# Antibody contacts with a Hymenobacter AIG2-like protein

The antibody Fv described here covers a surface of strands and flanking helices, rich in aromatic and aliphatic side chains, on the gamma-glutamylcyclotransferase AIG2-like domain-containing protein from Hymenobacter.

Target sequence: MLGHLQFRALSPDEQTAYVFIYGTYLAQRYELEYGINLYHLDTFFCEVWVCQVQSEVVRLRSFTSRQPLLPYAALVRLPAL

Starting antibody: VH: QVQLVQSGAEVKKPGSSVKVSCKASGGTLSEYDVSWVRQAPGQGLEWMGSIVHDLGIINYAQKFQGRVTITADESTSTAYMELSSLRSEDTAVYYCARALNPLDIHWGQGTLVTVSS VL: DIQMTQSPSSVSASVGDRVTITCRASQGIYIALNWYQQKPGKAPKLLIYAASRLQSGVPSRFSGSGSGTDFTLTISSLQPEDFATYYCQQAFPGYTFGQGTKVEIK

Here is the predicted structure of the unmutated complex.
Amino acid sequence: MLGHLQFRALSPDEQTAYVFIYGTYLAQRYELEYGINLYHLDTFFCEVWVCQVQSEVVRLRSFTSRQPLLPYAALVRLPAL
Amino acid sequence: QVQLVQSGAEVKKPGSSVKVSCKASGGTLSEYDVSWVRQAPGQGLEWMGSIVHDLGIINYAQKFQGRVTITADESTSTAYMELSSLRSEDTAVYYCARALNPLDIHWGQGTLVTVSS
Amino acid sequence: DIQMTQSPSSVSASVGDRVTITCRASQGIYIALNWYQQKPGKAPKLLIYAASRLQSGVPSRFSGSGSGTDFTLTISSLQPEDFATYYCQQAFPGYTFGQGTKVEIK
Repeated sequence: MLGHLQFRALSPDEQTAYVFIYGTYLAQRYELEYGINLYHLDTFFCEVWVCQVQSEVVRLRSFTSRQPLLPYAALVRLPAL
Repeated sequence: QVQLVQSGAEVKKPGSSVKVSCKASGGTLSEYDVSWVRQAPGQGLEWMGSIVHDLGIINYAQKFQGRVTITADESTSTAYMELSSLRSEDTAVYYCARALNPLDIHWGQGTLVTVSS
Repeated sequence: DIQMTQSPSSVSASVGDRVTITCRASQGIYIALNWYQQKPGKAPKLLIYAASRLQSGVPSRFSGSGSGTDFTLTISSLQPEDFATYYCQQAFPGYTFGQGTKVEIK
């Protein structure tokens, strides 16, 4: 499994492929016209942002902190403090 | 090399529950996520849910929401899947699977669960 | 959940034949599609990931194509060890498998 910095050095297409084989799908949320799929990648997380009108991936957002998980709190059980 | 060893075959009555174990040997369960997939006789594969080890985050397939419980015990390196309110259509081989390295997803040997009256 | 529909359900073929299996998603999944091979009594084996990328150790006669909703697995020249059941699996939101395509000897 790649570390977060190694993952971020990949191209967007490589990041997307990596997420779809090695990521564990956790949850989906919506924000405006976007569907956002959350994945866990061993030591970090990645959101895959999808334009719902065109069904295209428009953004990947990877992170190691827990604050970006807060929008998912009602959908999954988050780690304790 | 890490091996995934599942609990043995079980025969259950309708309405009961089954709990299948998946033990990692040669490594720790906390390093990897675990997925559960089943296969009814002569049928295709069906994802049931996954647990993000260490974090306790669990995602269940909608079909099984409310009937399936996935847990893990770090001290024994064992993941569990419990399916309640069993029906005859729950007769299947149940697999655990985990990504152990970037090139491989490792599968347990499967556990046959037979639900009959 | 996203439904995955494979076609055909089975194919009867001879060694050396070209075999094509299709998979359709009920909504767009970009390239988030994997192909698995399963032989009787064994766990599934990953062949193709991200629609078209060949897993290490998989023979080059296997190839995948497609994006969005329509995907294809091709075996360019069928070999004796390729008689198995093949599944597509989406990894976009959740994980759902197609119903499988059994490749049988003619």

Antibody residues are marked heavy or light and numbered sequentially along each chain; all other residues are the target's. Initially, the light chain covers helical Phe20 and Ile21 and strand residues around Tyr39, while the heavy chain meets Thr24, Leu26, His40 and Phe45. Both touch Tyr25.

All structures and binding effects here are predicted by computation rather than measured experimentally. Each variant is built from and compared with the reference, the best design so far.

## Light Y30R

Light Y30R comes out behind the starting design in the prediction. Light Tyr30, in CDR-L1, rests against Thr16 and Phe20, whereas the arginine variant cannot be placed reliably. A flexible, charged side chain is probably a poor substitute for a ring beside Phe20.

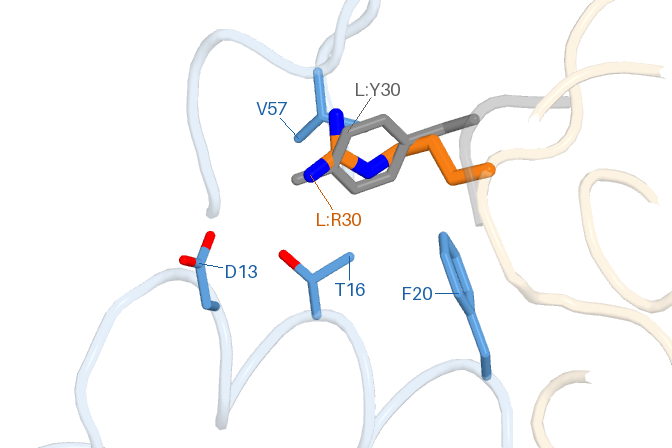
Light Y30R, with the old side chain gray, the new one orange, and target Asp13, Thr16, Phe20 and Val57 blue. Dashes in these pictures mark polar contacts in a single prediction; the description keeps to bonds found in a majority of the models.

## Light A91L

With light A91L in CDR-L3, predicted binding is about the same, so the reference stands. Leucine keeps alanine's backbone hydrogen bond to Tyr39 and adds packing against Phe20, while light Pro93 reaches Gln28. The extra contacts bring no evident benefit.

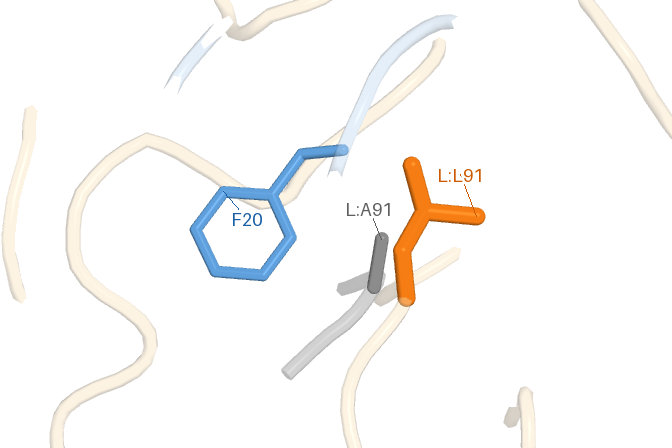
Light A91L beside target Phe20.

## Heavy D33N and light A50F

Heavy D33N with light A50F is inferior by the score. In the reference, heavy Asp33 in CDR-H1 hydrogen-bonds to Thr24 and His40, and light Ala50 in CDR-L2 has no consistent contact. The variant's placement is uncertain; altered hydrogen bonding or the added bulk could be responsible.

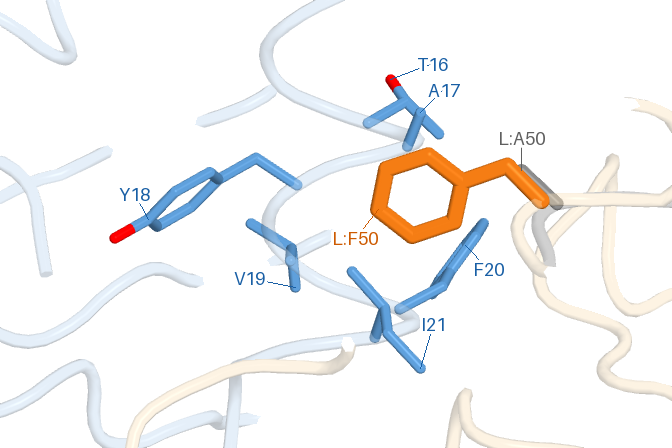
Light A50F, overlaid on the reference pose, near target Ala17, Phe20 and Ile21.

## Heavy N59V and light Y49W

Combining heavy N59V and light Y49W leaves the prediction roughly level, and neither is kept. Valine in CDR-H2 touches Tyr25 and Leu26 as asparagine does. The framework tryptophan retains tyrosine's Ile21 contact and adds Ala17, while light Tyr30 gains a hydrogen bond to Asp13, all without net advantage.

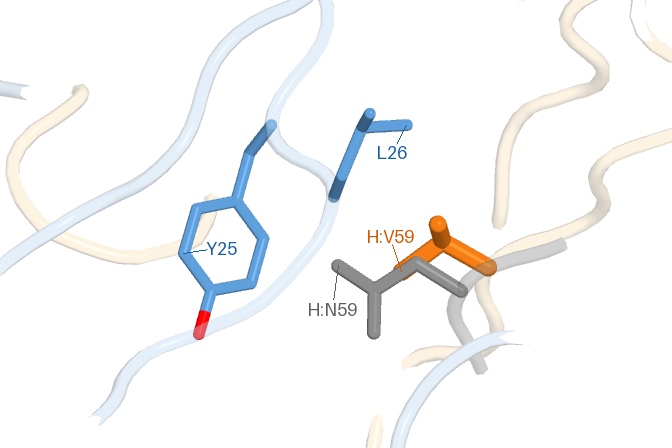
Heavy N59V with target Tyr25 and Leu26.

## Heavy N59W

Heavy N59W is predicted to diminish binding. Asparagine fits against Tyr25 and Leu26, but tryptophan yields no dependable model of the complex. Its fused rings may be too large for this site.

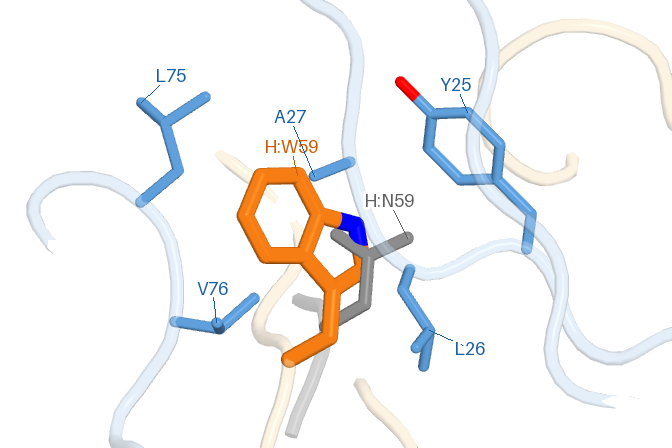
Heavy N59W among target Tyr25, Leu26, Ala27, Leu75 and Val76.

## Heavy D33M and light F92L

The prediction puts heavy D33M plus light F92L behind the reference. Methionine cannot reproduce aspartate's hydrogen bonds to Thr24 and His40, and leucine removes the CDR-L3 ring lying against Phe20, Val50 and Val57. Either loss might matter, but the new contacts are unresolved.

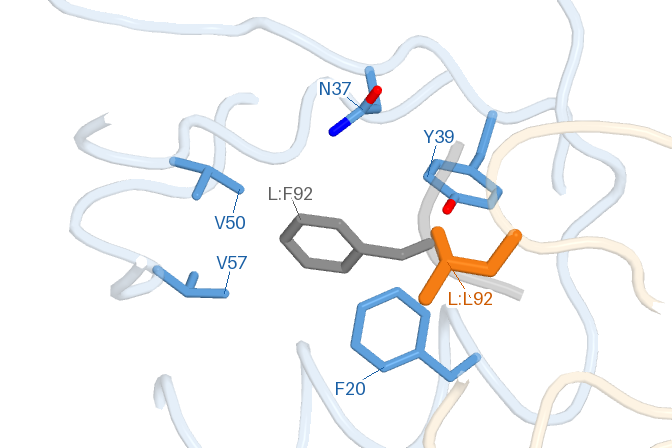
Light F92L with target Phe20, Asn37, Tyr39, Val50 and Val57.

## Heavy V52I and light A32F

Together, heavy V52I and light A32F are inferior by the score. Heavy Val52 in CDR-H2 already touches His40, and light Ala32 in CDR-L1 touches Phe20. Enlarging them may crowd the interface, although no reliable structure is available to show this.

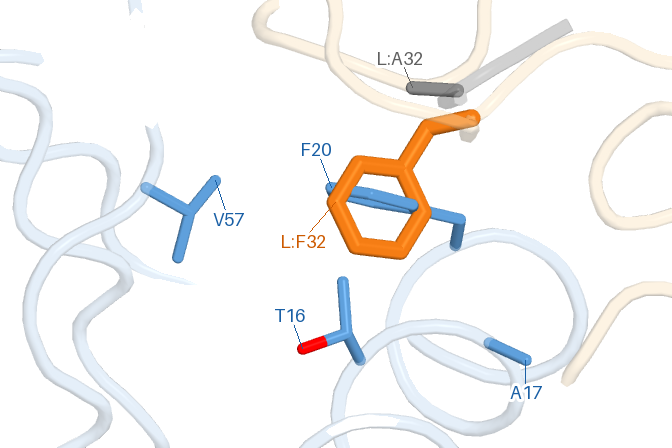
Light A32F, overlaid on the reference pose, near target Thr16, Ala17, Phe20 and Val57.

## Heavy N59F and light P93A

Heavy N59F with light P93A is predicted to boost binding, and this variant becomes the reference. Where asparagine meets Tyr25 and Leu26, phenylalanine reaches a hydrophobic patch of Leu26, Ala27, Leu38 and Val76. In CDR-L3, alanine only grazes Tyr25, against which proline packs.

Hydrogen bonds appear from heavy His53 to Asp42 and from the light Phe92 backbone to Asn37, while heavy Asp33 loses Thr24 and heavy Leu55 loses His40. The gain could reflect burial of the ring, a loop freed from proline's constraint, or both.

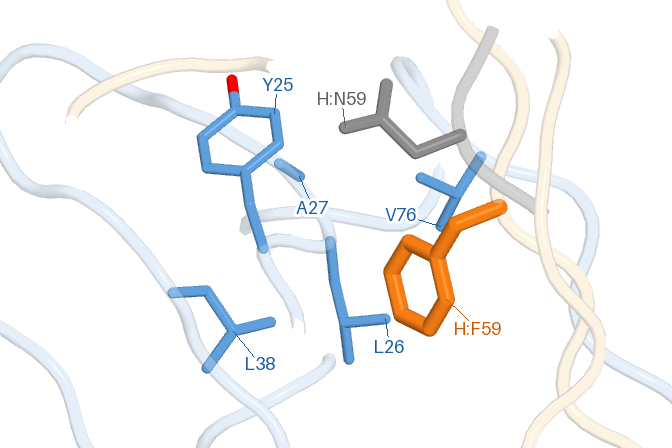
Heavy N59F with target Tyr25, Leu26, Ala27, Leu38 and Val76.

## Light A32S and light F92N

Light A32S plus light F92N falls far behind the new reference in the prediction. Both original side chains contact Phe20, and light Phe92 also meets Val50. The variant has no trustworthy pose, plausibly because polar groups are costly to bury against this nonpolar patch.

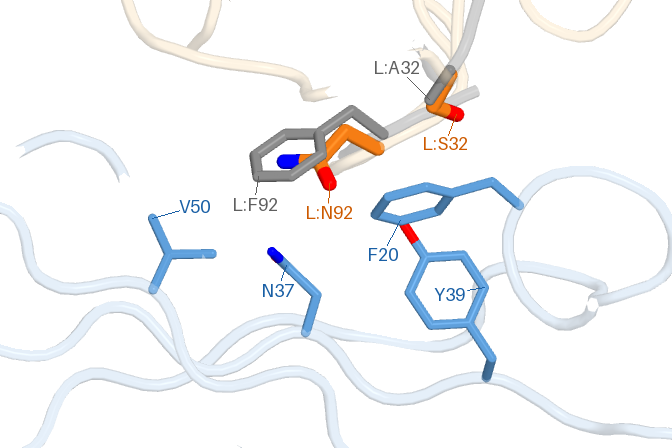
Light F92N and A32S with target Phe20, Asn37, Tyr39 and Val50.

## Light Y49Q and light Y95F

Pairing light Y49Q with light Y95F diminishes predicted binding. Glutamine trades packing against Ile21 for a hydrogen bond to its backbone, and light Arg53 gains one to Tyr22. In CDR-L3, phenylalanine still contacts Tyr25 but lacks the hydroxyl that bonds to its backbone. The new bonds apparently do not repay the losses.

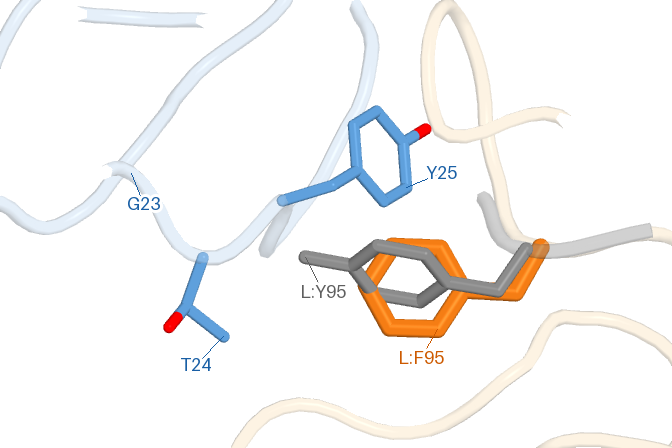
Light Y95F beside target Gly23, Thr24 and Tyr25.

## Light G94D

By the score, light G94D in CDR-L3 is inferior. Glycine and aspartate both merely brush Tyr25, and light Phe92 gains packing against Asn37, so the contacts do not explain the decline. The loop may need glycine's flexibility.

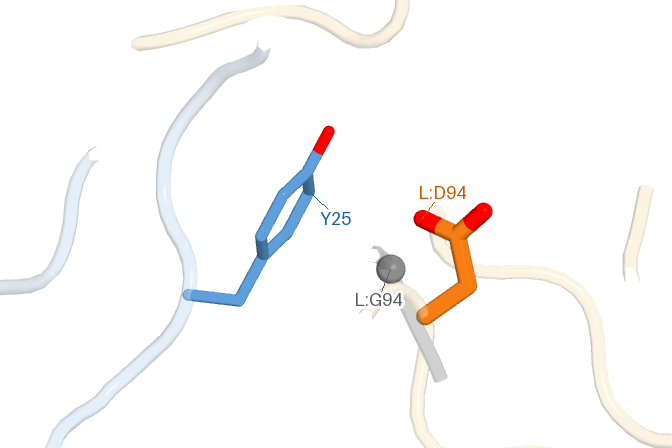
Light G94D near target Tyr25.

## Heavy L103F

Heavy L103F, in CDR-H3, comes out behind in the prediction. Leucine and phenylalanine both lie against helical Tyr22. The larger ring finds no new partner, and the contacts leave the decline unexplained.

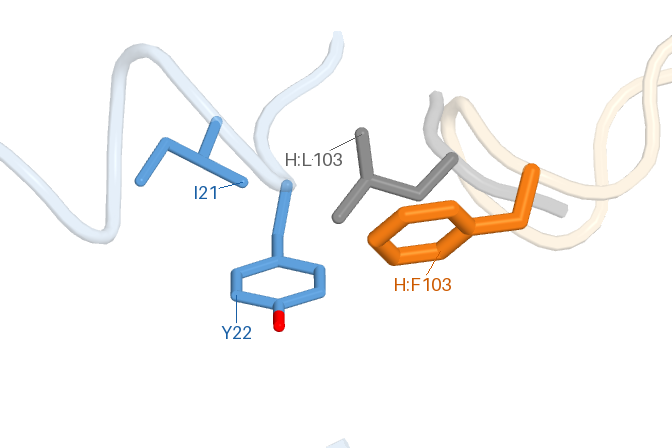
Heavy L103F with target Ile21 and Tyr22.

## Light Y30R and light A32L

Light Y30R with light A32L is predicted to diminish binding greatly. In the reference, both positions touch Phe20, and light Tyr30 also packs against Val57 and hydrogen-bonds to its backbone. The variant cannot be positioned with confidence. Arginine alone is already unfavorable in the starting design, and leucine may add crowding.

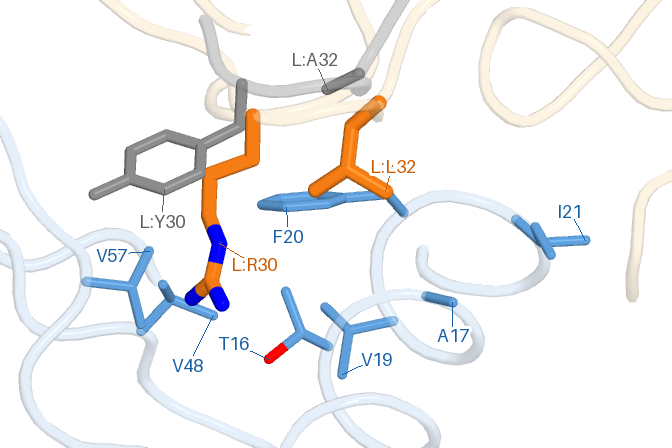
Light Y30R and A32L, overlaid on the reference pose, with target residues including Phe20, Ile21 and Val57.

## Heavy D33L and light Y30W

Heavy D33L plus light Y30W is superior by the score, and both changes enter the reference. Leucine exchanges aspartate's His40 hydrogen bond for packing against Thr24. Tryptophan gives up tyrosine's bond to the Val57 backbone but spreads beyond Phe20 and Val57 to Val50, Ser55 and Glu56.

The antibody shifts: heavy Val52 leaves Leu26 and His40, and heavy His53 loses Asp42, while heavy Ile57 gains Leu26 and heavy Phe59 gains Tyr25. Broader nonpolar packing may outweigh the lost hydrogen bonds, though neither change is tested alone.

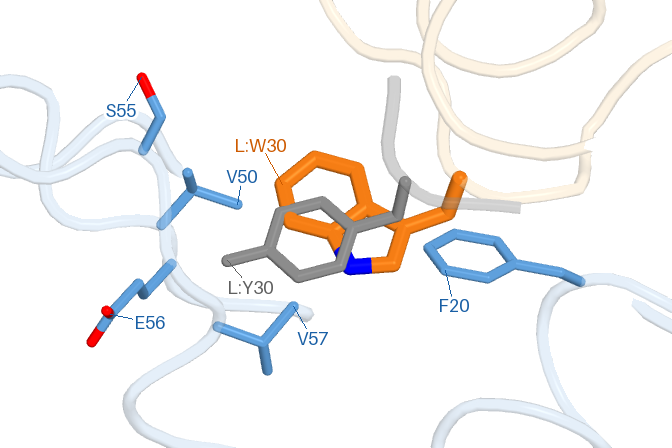
Light Y30W with target Phe20, Val50, Ser55, Glu56 and Val57.

## Light A91L and light F92Y

Light A91L with light F92Y trails this reference in the prediction. Leucine makes a backbone hydrogen bond to Tyr39, which alanine now only skims. Tyrosine keeps Phe20 and Tyr39 but abandons Asn37, reaching Val50, Val57 and the Ser55 backbone instead. The pose moves, and heavy Ile57 loses Leu26 and Val76. Despite new contacts from heavy Trp47, the rearrangement may cost more than it returns.

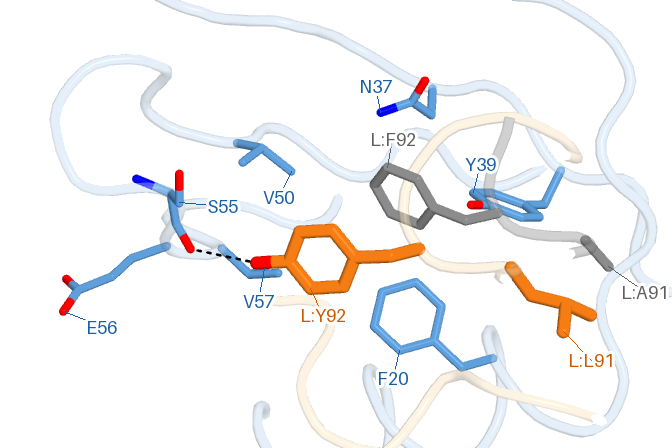
Light F92Y and A91L with target residues including Phe20, Asn37, Tyr39 and Ser55.

## Heavy F59N

Heavy F59N, which restores the starting residue, is predicted to boost binding and is carried forward. Ring packing against Tyr25 and Leu26 gives way to a hydrogen bond to Tyr25, and heavy Ile57 loses Val76. In the pose that accompanies heavy D33L and light Y30W, a small polar partner for Tyr25 seems to fit better than a ring.

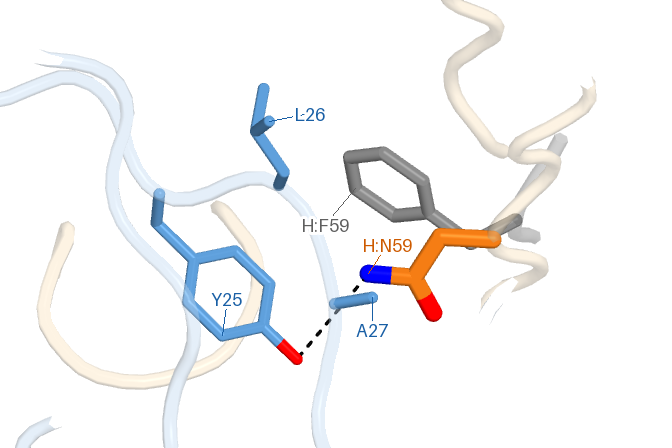
Heavy F59N with target Tyr25, Leu26 and Ala27.

## Heavy N101Y and light A50Q

The variant carrying heavy N101Y and light A50Q is far inferior by the score. In the reference, heavy Asn101 in CDR-H3 lightly brushes Tyr22 and Thr24, and light Ala50 sits against Ile21. Either larger replacement might crowd the helix, but the variant's geometry is too uncertain to tell.

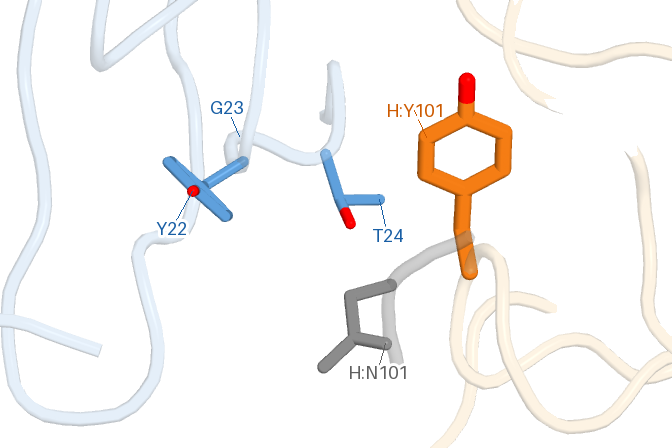
Heavy N101Y near target Tyr22, Gly23 and Thr24.

## Heavy D33L, light Y30W and light P93A together

The best design overall carries these three changes. It comes out far ahead of the start in the prediction, with a confidently modelled interface.

Final antibody: VH: QVQLVQSGAEVKKPGSSVKVSCKASGGTLSEYLVSWVRQAPGQGLEWMGSIVHDLGIINYAQKFQGRVTITADESTSTAYMELSSLRSEDTAVYYCARALNPLDIHWGQGTLVTVSS VL: DIQMTQSPSSVSASVGDRVTITCRASQGIWIALNWYQQKPGKAPKLLIYAASRLQSGVPSRFSGSGSGTDFTLTISSLQPEDFATYYCQQAFAGYTFGQGTKVEIK

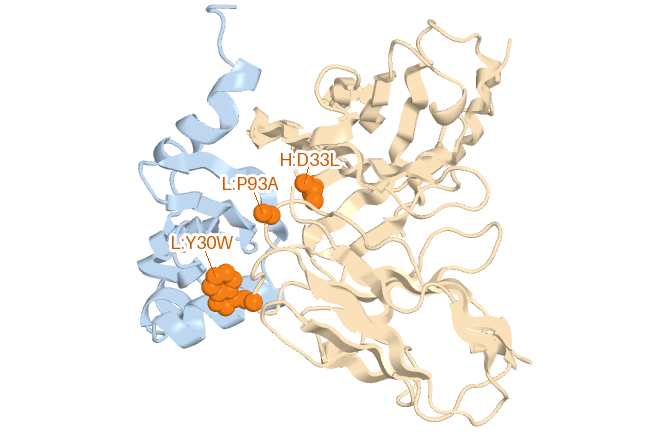
The final complex, with the target pale blue, the antibody pale orange and the side chains that differ from the start as orange spheres.

## What the predictions favor

The predictions favor nonpolar cover for Phe20: a broad aromatic at light 30 that extends toward Val50 and Val57, a small alanine at light 32, and phenylalanine at light 92, whose backbone bonds to Asn37 and Tyr39.

Along the strand from Thr24 to Leu26, they favor packing mixed with hydrogen bonds. Heavy Leu33, light Ala93 and heavy Ile57 supply aliphatic contacts, while heavy Asn59 and light Tyr95 bond to Tyr25 and the heavy Leu100 backbone bonds to Thr24. Heavy Leu55 and heavy Ile58 extend the hydrophobic contact to Phe45 and Val76.

Single changes argue against arginine at light 30, aspartate at light 94, tryptophan at heavy 59 and phenylalanine at heavy 103. Paired changes suggest, less certainly, avoiding bulk at light 32 and light 50, and polar replacements facing Phe20. Added contacts alone do not ensure better predicted binding, and a retained change is worth retesting once the pose shifts.